The starting design was a 122-residue nanobody (VHH) modelled against a DUF3617 family protein from a Deltaproteobacteria bacterium, with its CDR2 and the adjoining framework lying alongside a target strand. All structures and effects described here came from computation, and none was measured in an experiment.

Target sequence: MLTTLLVLTLSAGTAFAEWTIRNDDHNSHELLKECGGKTEDWSIAGKVTKKLSIPAGATSCKITVKKTKTTCTVKDGESCTIDGSGKISKS

Starting design: QVQLQESGGGLVQAGGSLRLSCAASGTSSSFGYMGWYRQAPGKERELVAGIDSDGDTEYADSVKGRFTISRDNAKNTVYLQMNSLKPEDTAVYYCAVSDKNYNYYSESSLYWGQGTQVTVSS

Here is the predicted structure of the unmutated complex.
Amino acid sequence: MLTTLLVLTLSAGTAFAEWTIRNDDHNSHELLKECGGKTEDWSIAGKVTKKLSIPAGATSCKITVKKTKTTCTVKDGESCTIDGSGKISKS
Amino acid sequence: QVQLQESGGGLVQAGGSLRLSCAASGTSSSFGYMGWYRQAPGKERELVAGIDSDGDTEYADSVKGRFTISRDNAKNTVYLQMNSLKPEDTAVYYCAVSDKNYNYYSESSLYWGQGTQVTVSS
């Protein structure tokens, strides 16, 4: 019985997961960022794009806009956008 | 407390490049966030770019793709490479830092440099 061990040849070239958030609103927003069970207070200025790493040990991050209570969950390579009414969604 | 020394400003033709530097010293704690803001006459100060100690970045959409922020943690120095400059980039550029790790900031919690003038002529 041949059990082929899948050798993951993950030479991870750009080794870490990244995601982006864009605020299309002119106003800044207070956020909660939850990655891997850890929650942090966070913020984003109006008309700004942030590029962030997903922390080691996590596969996704969940972003909540405090004012509107809307959320966006992102994995590697995914993006969120806050619209002009302060609502966040996956873009 | 925290002392910030900006350099690299000046006059440049549209389409040109400048590199701003800001060295931070005198702190009793490590810097979590370093960034650049700018203020043109008659306008509110606005974020240009920021970088945290993990290398996570932020850019104003008006400069994304043209400006690049970087930092040298050993020197407590942040840099702004400014390419493809336009007359609307004319402003006083301020270095800003926080002694907290980057997860939250407001302008009231930042330490500010004296500013360096950038003027882009057409």

Numbering is sequential along each chain, not by an antibody scheme, and residues are the binder's unless marked as the target's. T57, Y59 and D61 made backbone-to-backbone hydrogen bonds with target K51, T49 and K47, respectively. D56 rested against target L52 and hydrogen-bonded to target S53, while E58 formed a salt bridge with target K50. In the framework, L47 met target V48, K64 met target T49, and D61 sat near the like-charged target D24. From CDR3, N103 reached target E40.

The first candidate changed E to P at position 107, a CDR3 site with no lasting target contact. Predicted binding was improved, and this became the current lead. The proline also stayed off the target, so any benefit may have come from stiffening the loop or removing a charge.

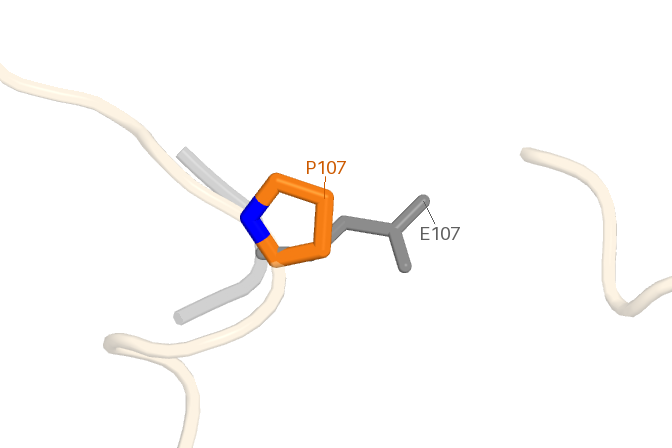
E to P at position 107, with no target residue near enough to draw; close-ups show old side chains in gray, new ones in orange and target residues in blue. Only one of the repeated predictions is pictured each time, with dashes for its possible hydrogen bonds; the discussion ignores those that don't recur across predictions.

Next, D to I at position 56 was paired with Y to H at position 59. D56 had touched target L52 and bonded to the backbone of target S53, and Y59 had paired with target T49. Predicted affinity fell sharply, and the complex could not be modelled reliably. Isoleucine cannot make aspartate's side-chain hydrogen bonds, a plausible cause, though the histidine may have contributed.

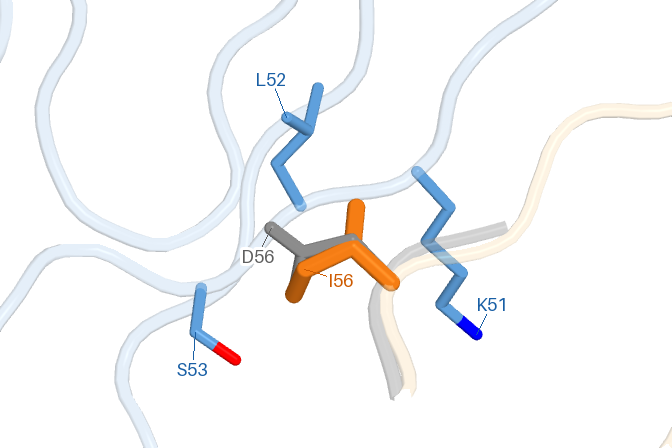
D to I at position 56, overlaid on the earlier pose beside target K51, L52 and S53.

Y to F at position 59 came with Y to P at position 105. The former tyrosine bonded to target T49 through its backbone, and the latter grazed target S43. The pair was predicted to be damaging. Both contacts survived, leaving the loss unexplained.

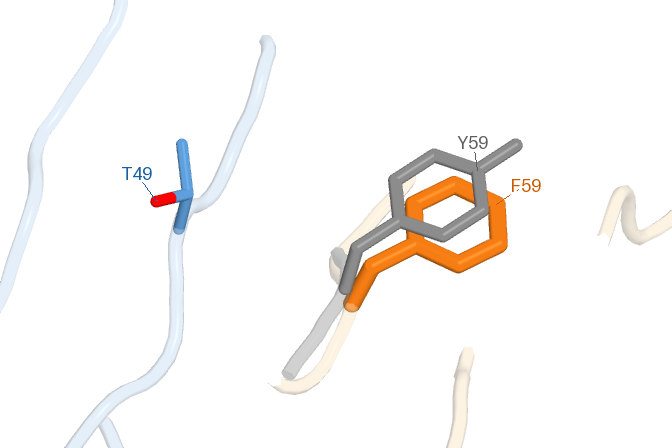
Y to F at position 59, with target T49.

N to Y at position 103 replaced a CDR3 residue that lay against target E40 and hydrogen-bonded to it. Predicted binding was essentially unchanged, and the lead was kept. The tyrosine made no steady contact, suggesting that the link to target E40 contributed little.

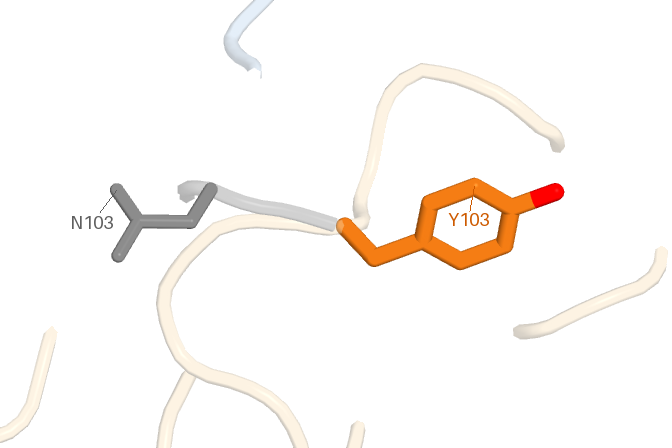
N to Y at position 103, with the old binder overlaid on the new pose.

Y to D at position 59, where the backbone paired with target T49, was predicted to be tolerated but was not adopted. The pairing persisted, while K64 lost target T49 and N103 gained target W42. Position 59 seemed to work mainly through its backbone, with little need for a ring.

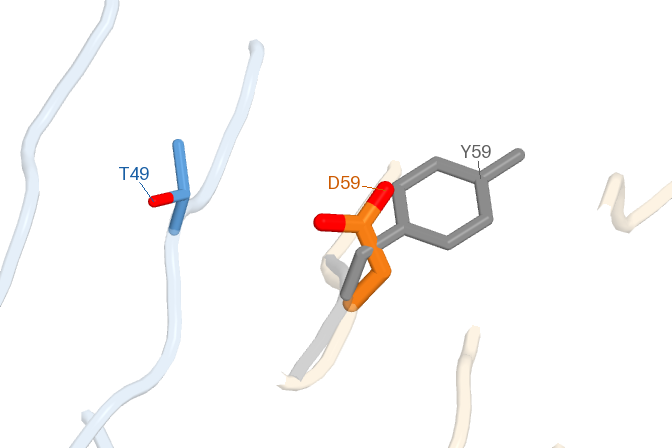
Y to D at position 59, with target T49.

Another candidate changed T to K at position 57, the backbone partner of target K51. Predicted binding was reduced. The backbone bond remained, so the cost may have come from placing a positive charge beside the target's lysine.

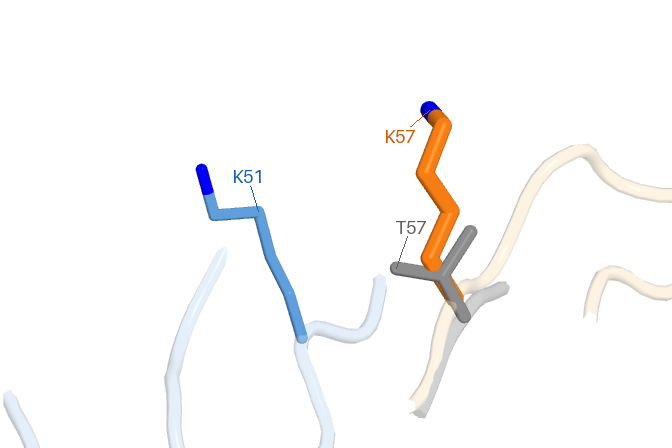
T to K at position 57, with target K51.

S to G at position 108 altered a CDR3 residue with no stable hold on the target. Predicted affinity stayed about level, and the glycine was not retained. It made no contact itself, and although Y102 now met target E40, that brought no evident benefit.

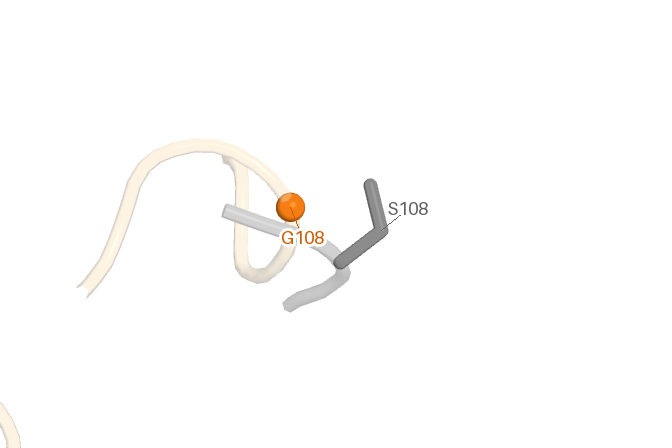
S to G at position 108, with no target residue in range.

N to Y at position 103 was then combined with Y to L at position 105, replacing residues that bonded to target E40 and brushed target S43, respectively. This was predicted to diminish binding. Y103 only skimmed target E40, D41 and W42, and L105 still brushed target S43. Since Y103 alone had been tolerated, the leucine or the combination was probably responsible.

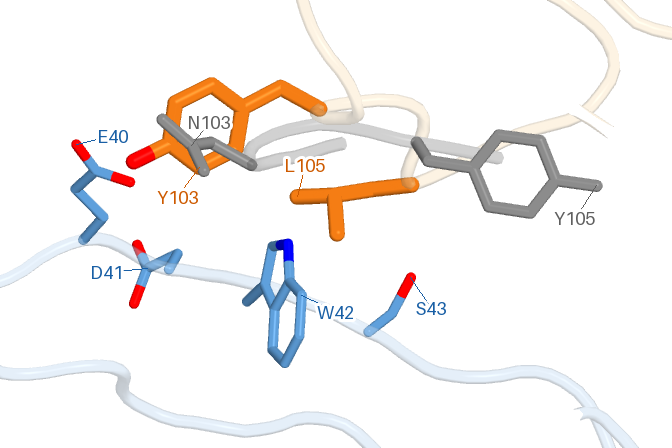
N to Y at position 103 and Y to L at position 105, with target E40, D41, W42 and S43.

D to S at position 56 was tried with Y to H at position 105. D56 had engaged target L52 and S53, while Y105 lightly touched target S43. Predicted binding was greatly reduced. S56 still met target L52 but lost the hydrogen bond to target S53, and H105 grazed target S43 and K50. Serine may have been too short to make that bond, although the two substitutions were not separated.

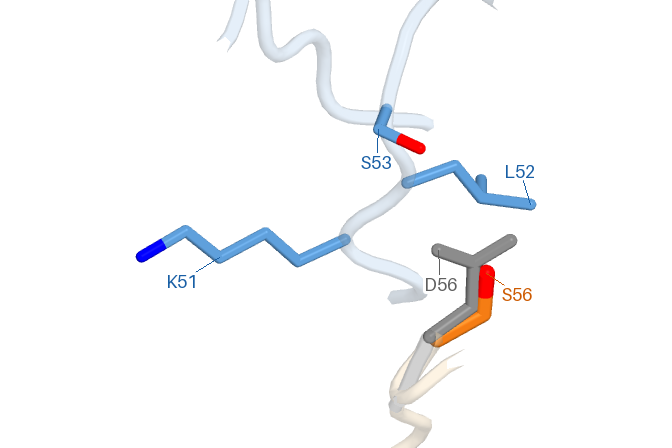
D to S at position 56, with target K51, L52 and S53.

D to E at position 56 lengthened the acidic side chain facing target L52 and S53. Predicted affinity fell. Glutamate still lay against target L52 and hydrogen-bonded to target S53, so no lost contact accounted for the result. Charge alone appeared insufficient, perhaps because the longer, more flexible chain fitted less comfortably.

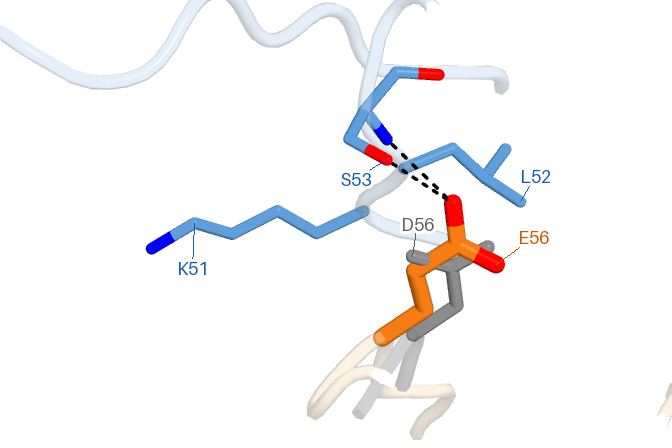
D to E at position 56, with target K51, L52 and S53.

T to W at position 57 was paired with Y to N at position 102. T57 had offered only its backbone bond to target K51, and Y102 rested on target W42 in the current lead. The pair was predicted to boost binding and was carried forward. W57 kept the bond and spread across target T49, K50 and K51, N102 made no steady contact, and D56 gained packing and a salt bridge with target K51. A broad indole ring suits the aliphatic stems of lysines, which could explain the gain, though the tryptophan was not tested alone.

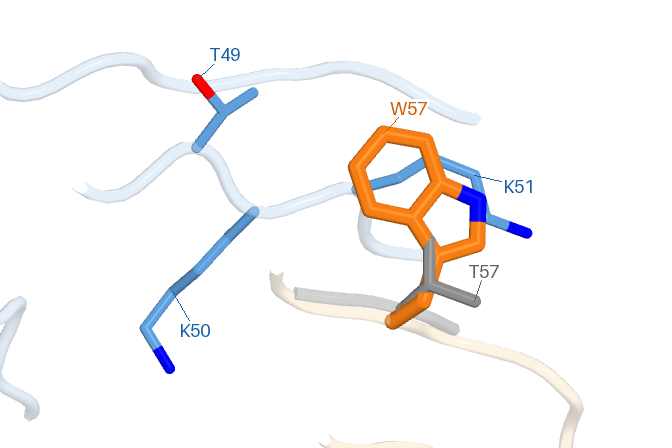
T to W at position 57, with target T49, K50 and K51 and the old binder overlaid on the new pose.

The following candidate changed N to Y at position 102 and Y to H at position 104. N102 had no stable partner, and Y104 just reached target D41. Predicted affinity rose, making this the current lead, with W57 and P107 retained. Neither the restored Y102 nor H104 held onto the target, so direct contacts did not explain the gain.

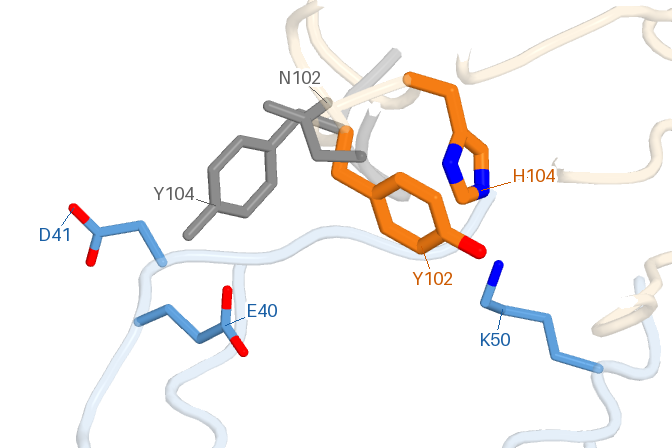
N to Y at position 102 and Y to H at position 104, with target E40, D41 and K50.

N to E at position 101 accompanied Y to S at position 105. N101 had no steady contact, while Y105 now bonded to target S43 through its backbone. The substitutions were predicted to be tolerated, and the lead stood. E101 stayed free and S105 kept the bond, which requires no ring, though D56 no longer pressed against target S53.

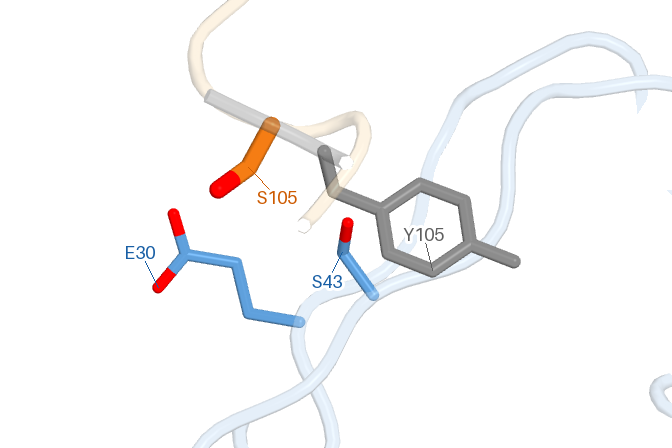
Y to S at position 105, with target E30 and S43 and the old binder overlaid on the new pose.

W to T at position 57 was also combined with Y to S at position 105. W57 had covered target T49, K50 and K51, and Y105 had bonded to target S43. Predicted binding was reduced. T57 kept only the backbone bond to target K51, and S105 merely grazed target S43. With S105 tolerated in the previous pair, lost tryptophan packing was the likelier cause.

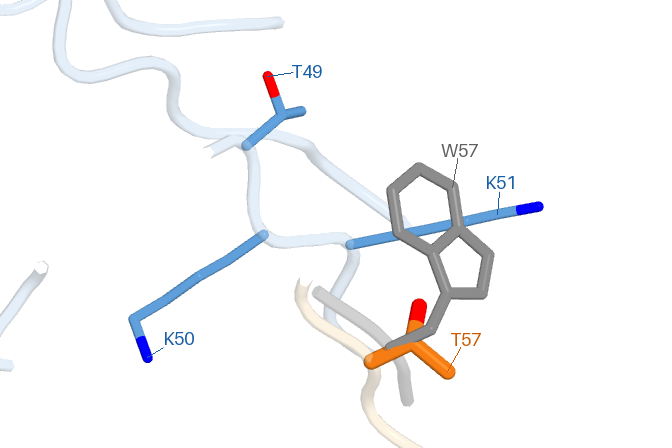
W to T at position 57, with target T49, K50 and K51.

E to Y at position 58 and Y to E at position 105 replaced the salt-bridge partner of target K50 and the hydrogen-bond partner of target S43. Together they were predicted to be severely damaging. Y58 lay against target K50 without the charge pairing, and E105 scarcely reached target S43. G55 gained a backbone hydrogen bond to target K51, while D56 lost its packing against target S53. The missing salt bridge was a likely cause, but E105 could have shared the blame.

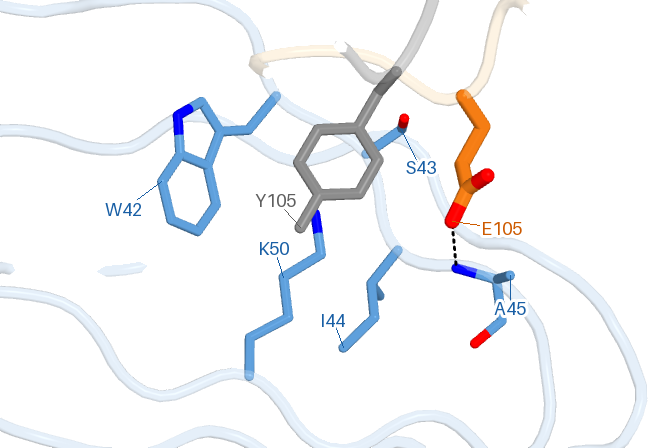
Y to E at position 105, with target W42, S43, I44, A45 and K50.

Y to F at position 105 removed the hydroxyl from the residue whose backbone bonded to target S43. Predicted binding was about the same, so tyrosine stayed. F105 made only glancing contact with target W42, S43 and K50, implying that neither the hydroxyl nor that bond mattered much.

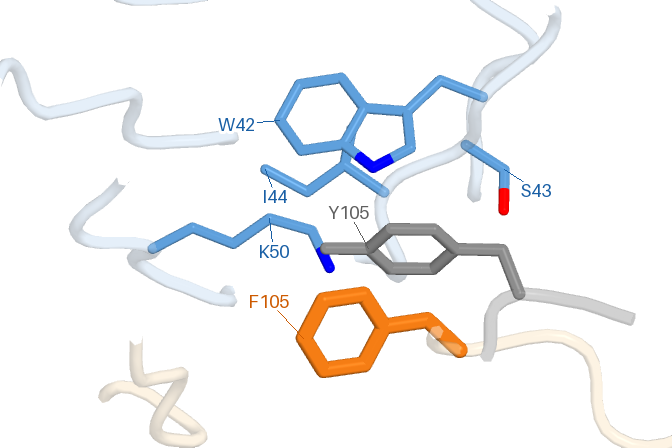
Y to F at position 105, with target W42, S43, I44 and K50.

W to T at position 57 and P to E at position 107 restored two starting residues. W57 had lain across target T49, K50 and K51, whereas P107 had no lasting contact. Predicted affinity fell steeply. T57 retained just its backbone bond, E107 stayed off the target, and D56 lost its packing against target S53. This was consistent with both tryptophan packing and the loop proline contributing.

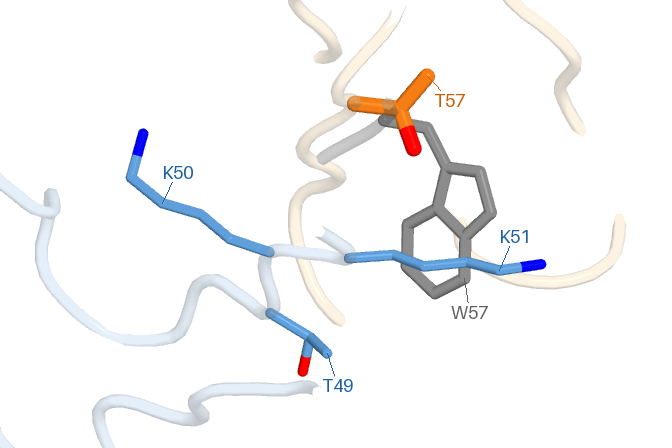
W to T at position 57, beside target T49, K50 and K51.

S to A at position 106 changed a CDR3 residue with no steady target partner. Predicted binding was effectively unchanged, and the substitution was not kept. Alanine found no partner either, so the serine hydroxyl appeared dispensable.

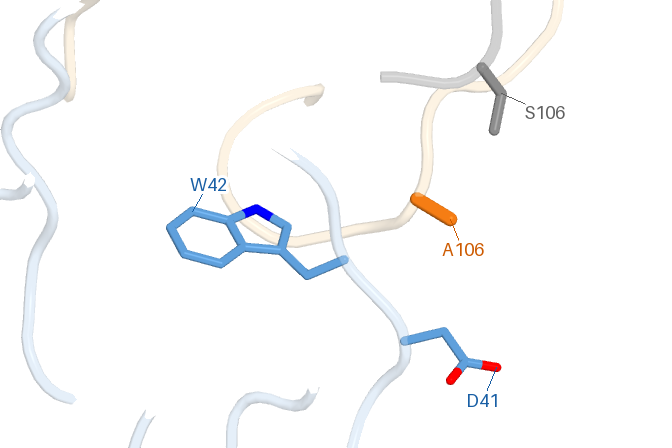
S to A at position 106, with target D41 and W42 and the old binder overlaid on the new pose.

The best design overall carried T to W at position 57, Y to H at position 104 and E to P at position 107. Its predicted binding was greatly improved over the start, and its interface was modelled with confidence.

Final design: QVQLQESGGGLVQAGGSLRLSCAASGTSSSFGYMGWYRQAPGKERELVAGIDSDGDWEYADSVKGRFTISRDNAKNTVYLQMNSLKPEDTAVYYCAVSDKNYNHYSPSSLYWGQGTQVTVSS

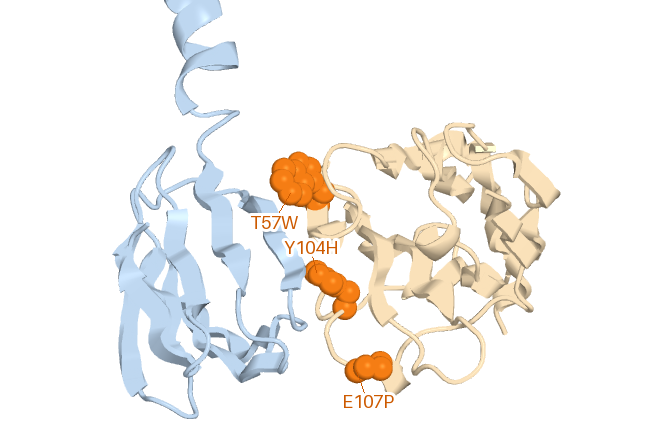
The final complex, with the target in pale blue, the binder in pale orange and side chains that differ from the start as orange spheres.

The predictions favored a binder that paired its backbone with the target strand through positions 57, 59 and 61, supported by L47 against target V48 and K64 against target T49. Along that strand, they favored aspartate at 56 to bond with target S53, a broad aromatic at 57 to cover target T49 through K51, and probably glutamate at 58 to pair with target K50. Position 59 accepted either tyrosine or aspartate. CDR3 seemed to matter largely indirectly, with proline preferred at 107, Y102 and H104 favored as a pair, and tyrosine or phenylalanine serving about equally at 105. The predictions argued against lysine at 57 and against replacing D56, even with glutamate. On the weaker evidence of paired substitutions, they also discouraged removing the charge at 58 or placing proline, leucine, histidine or glutamate at 105.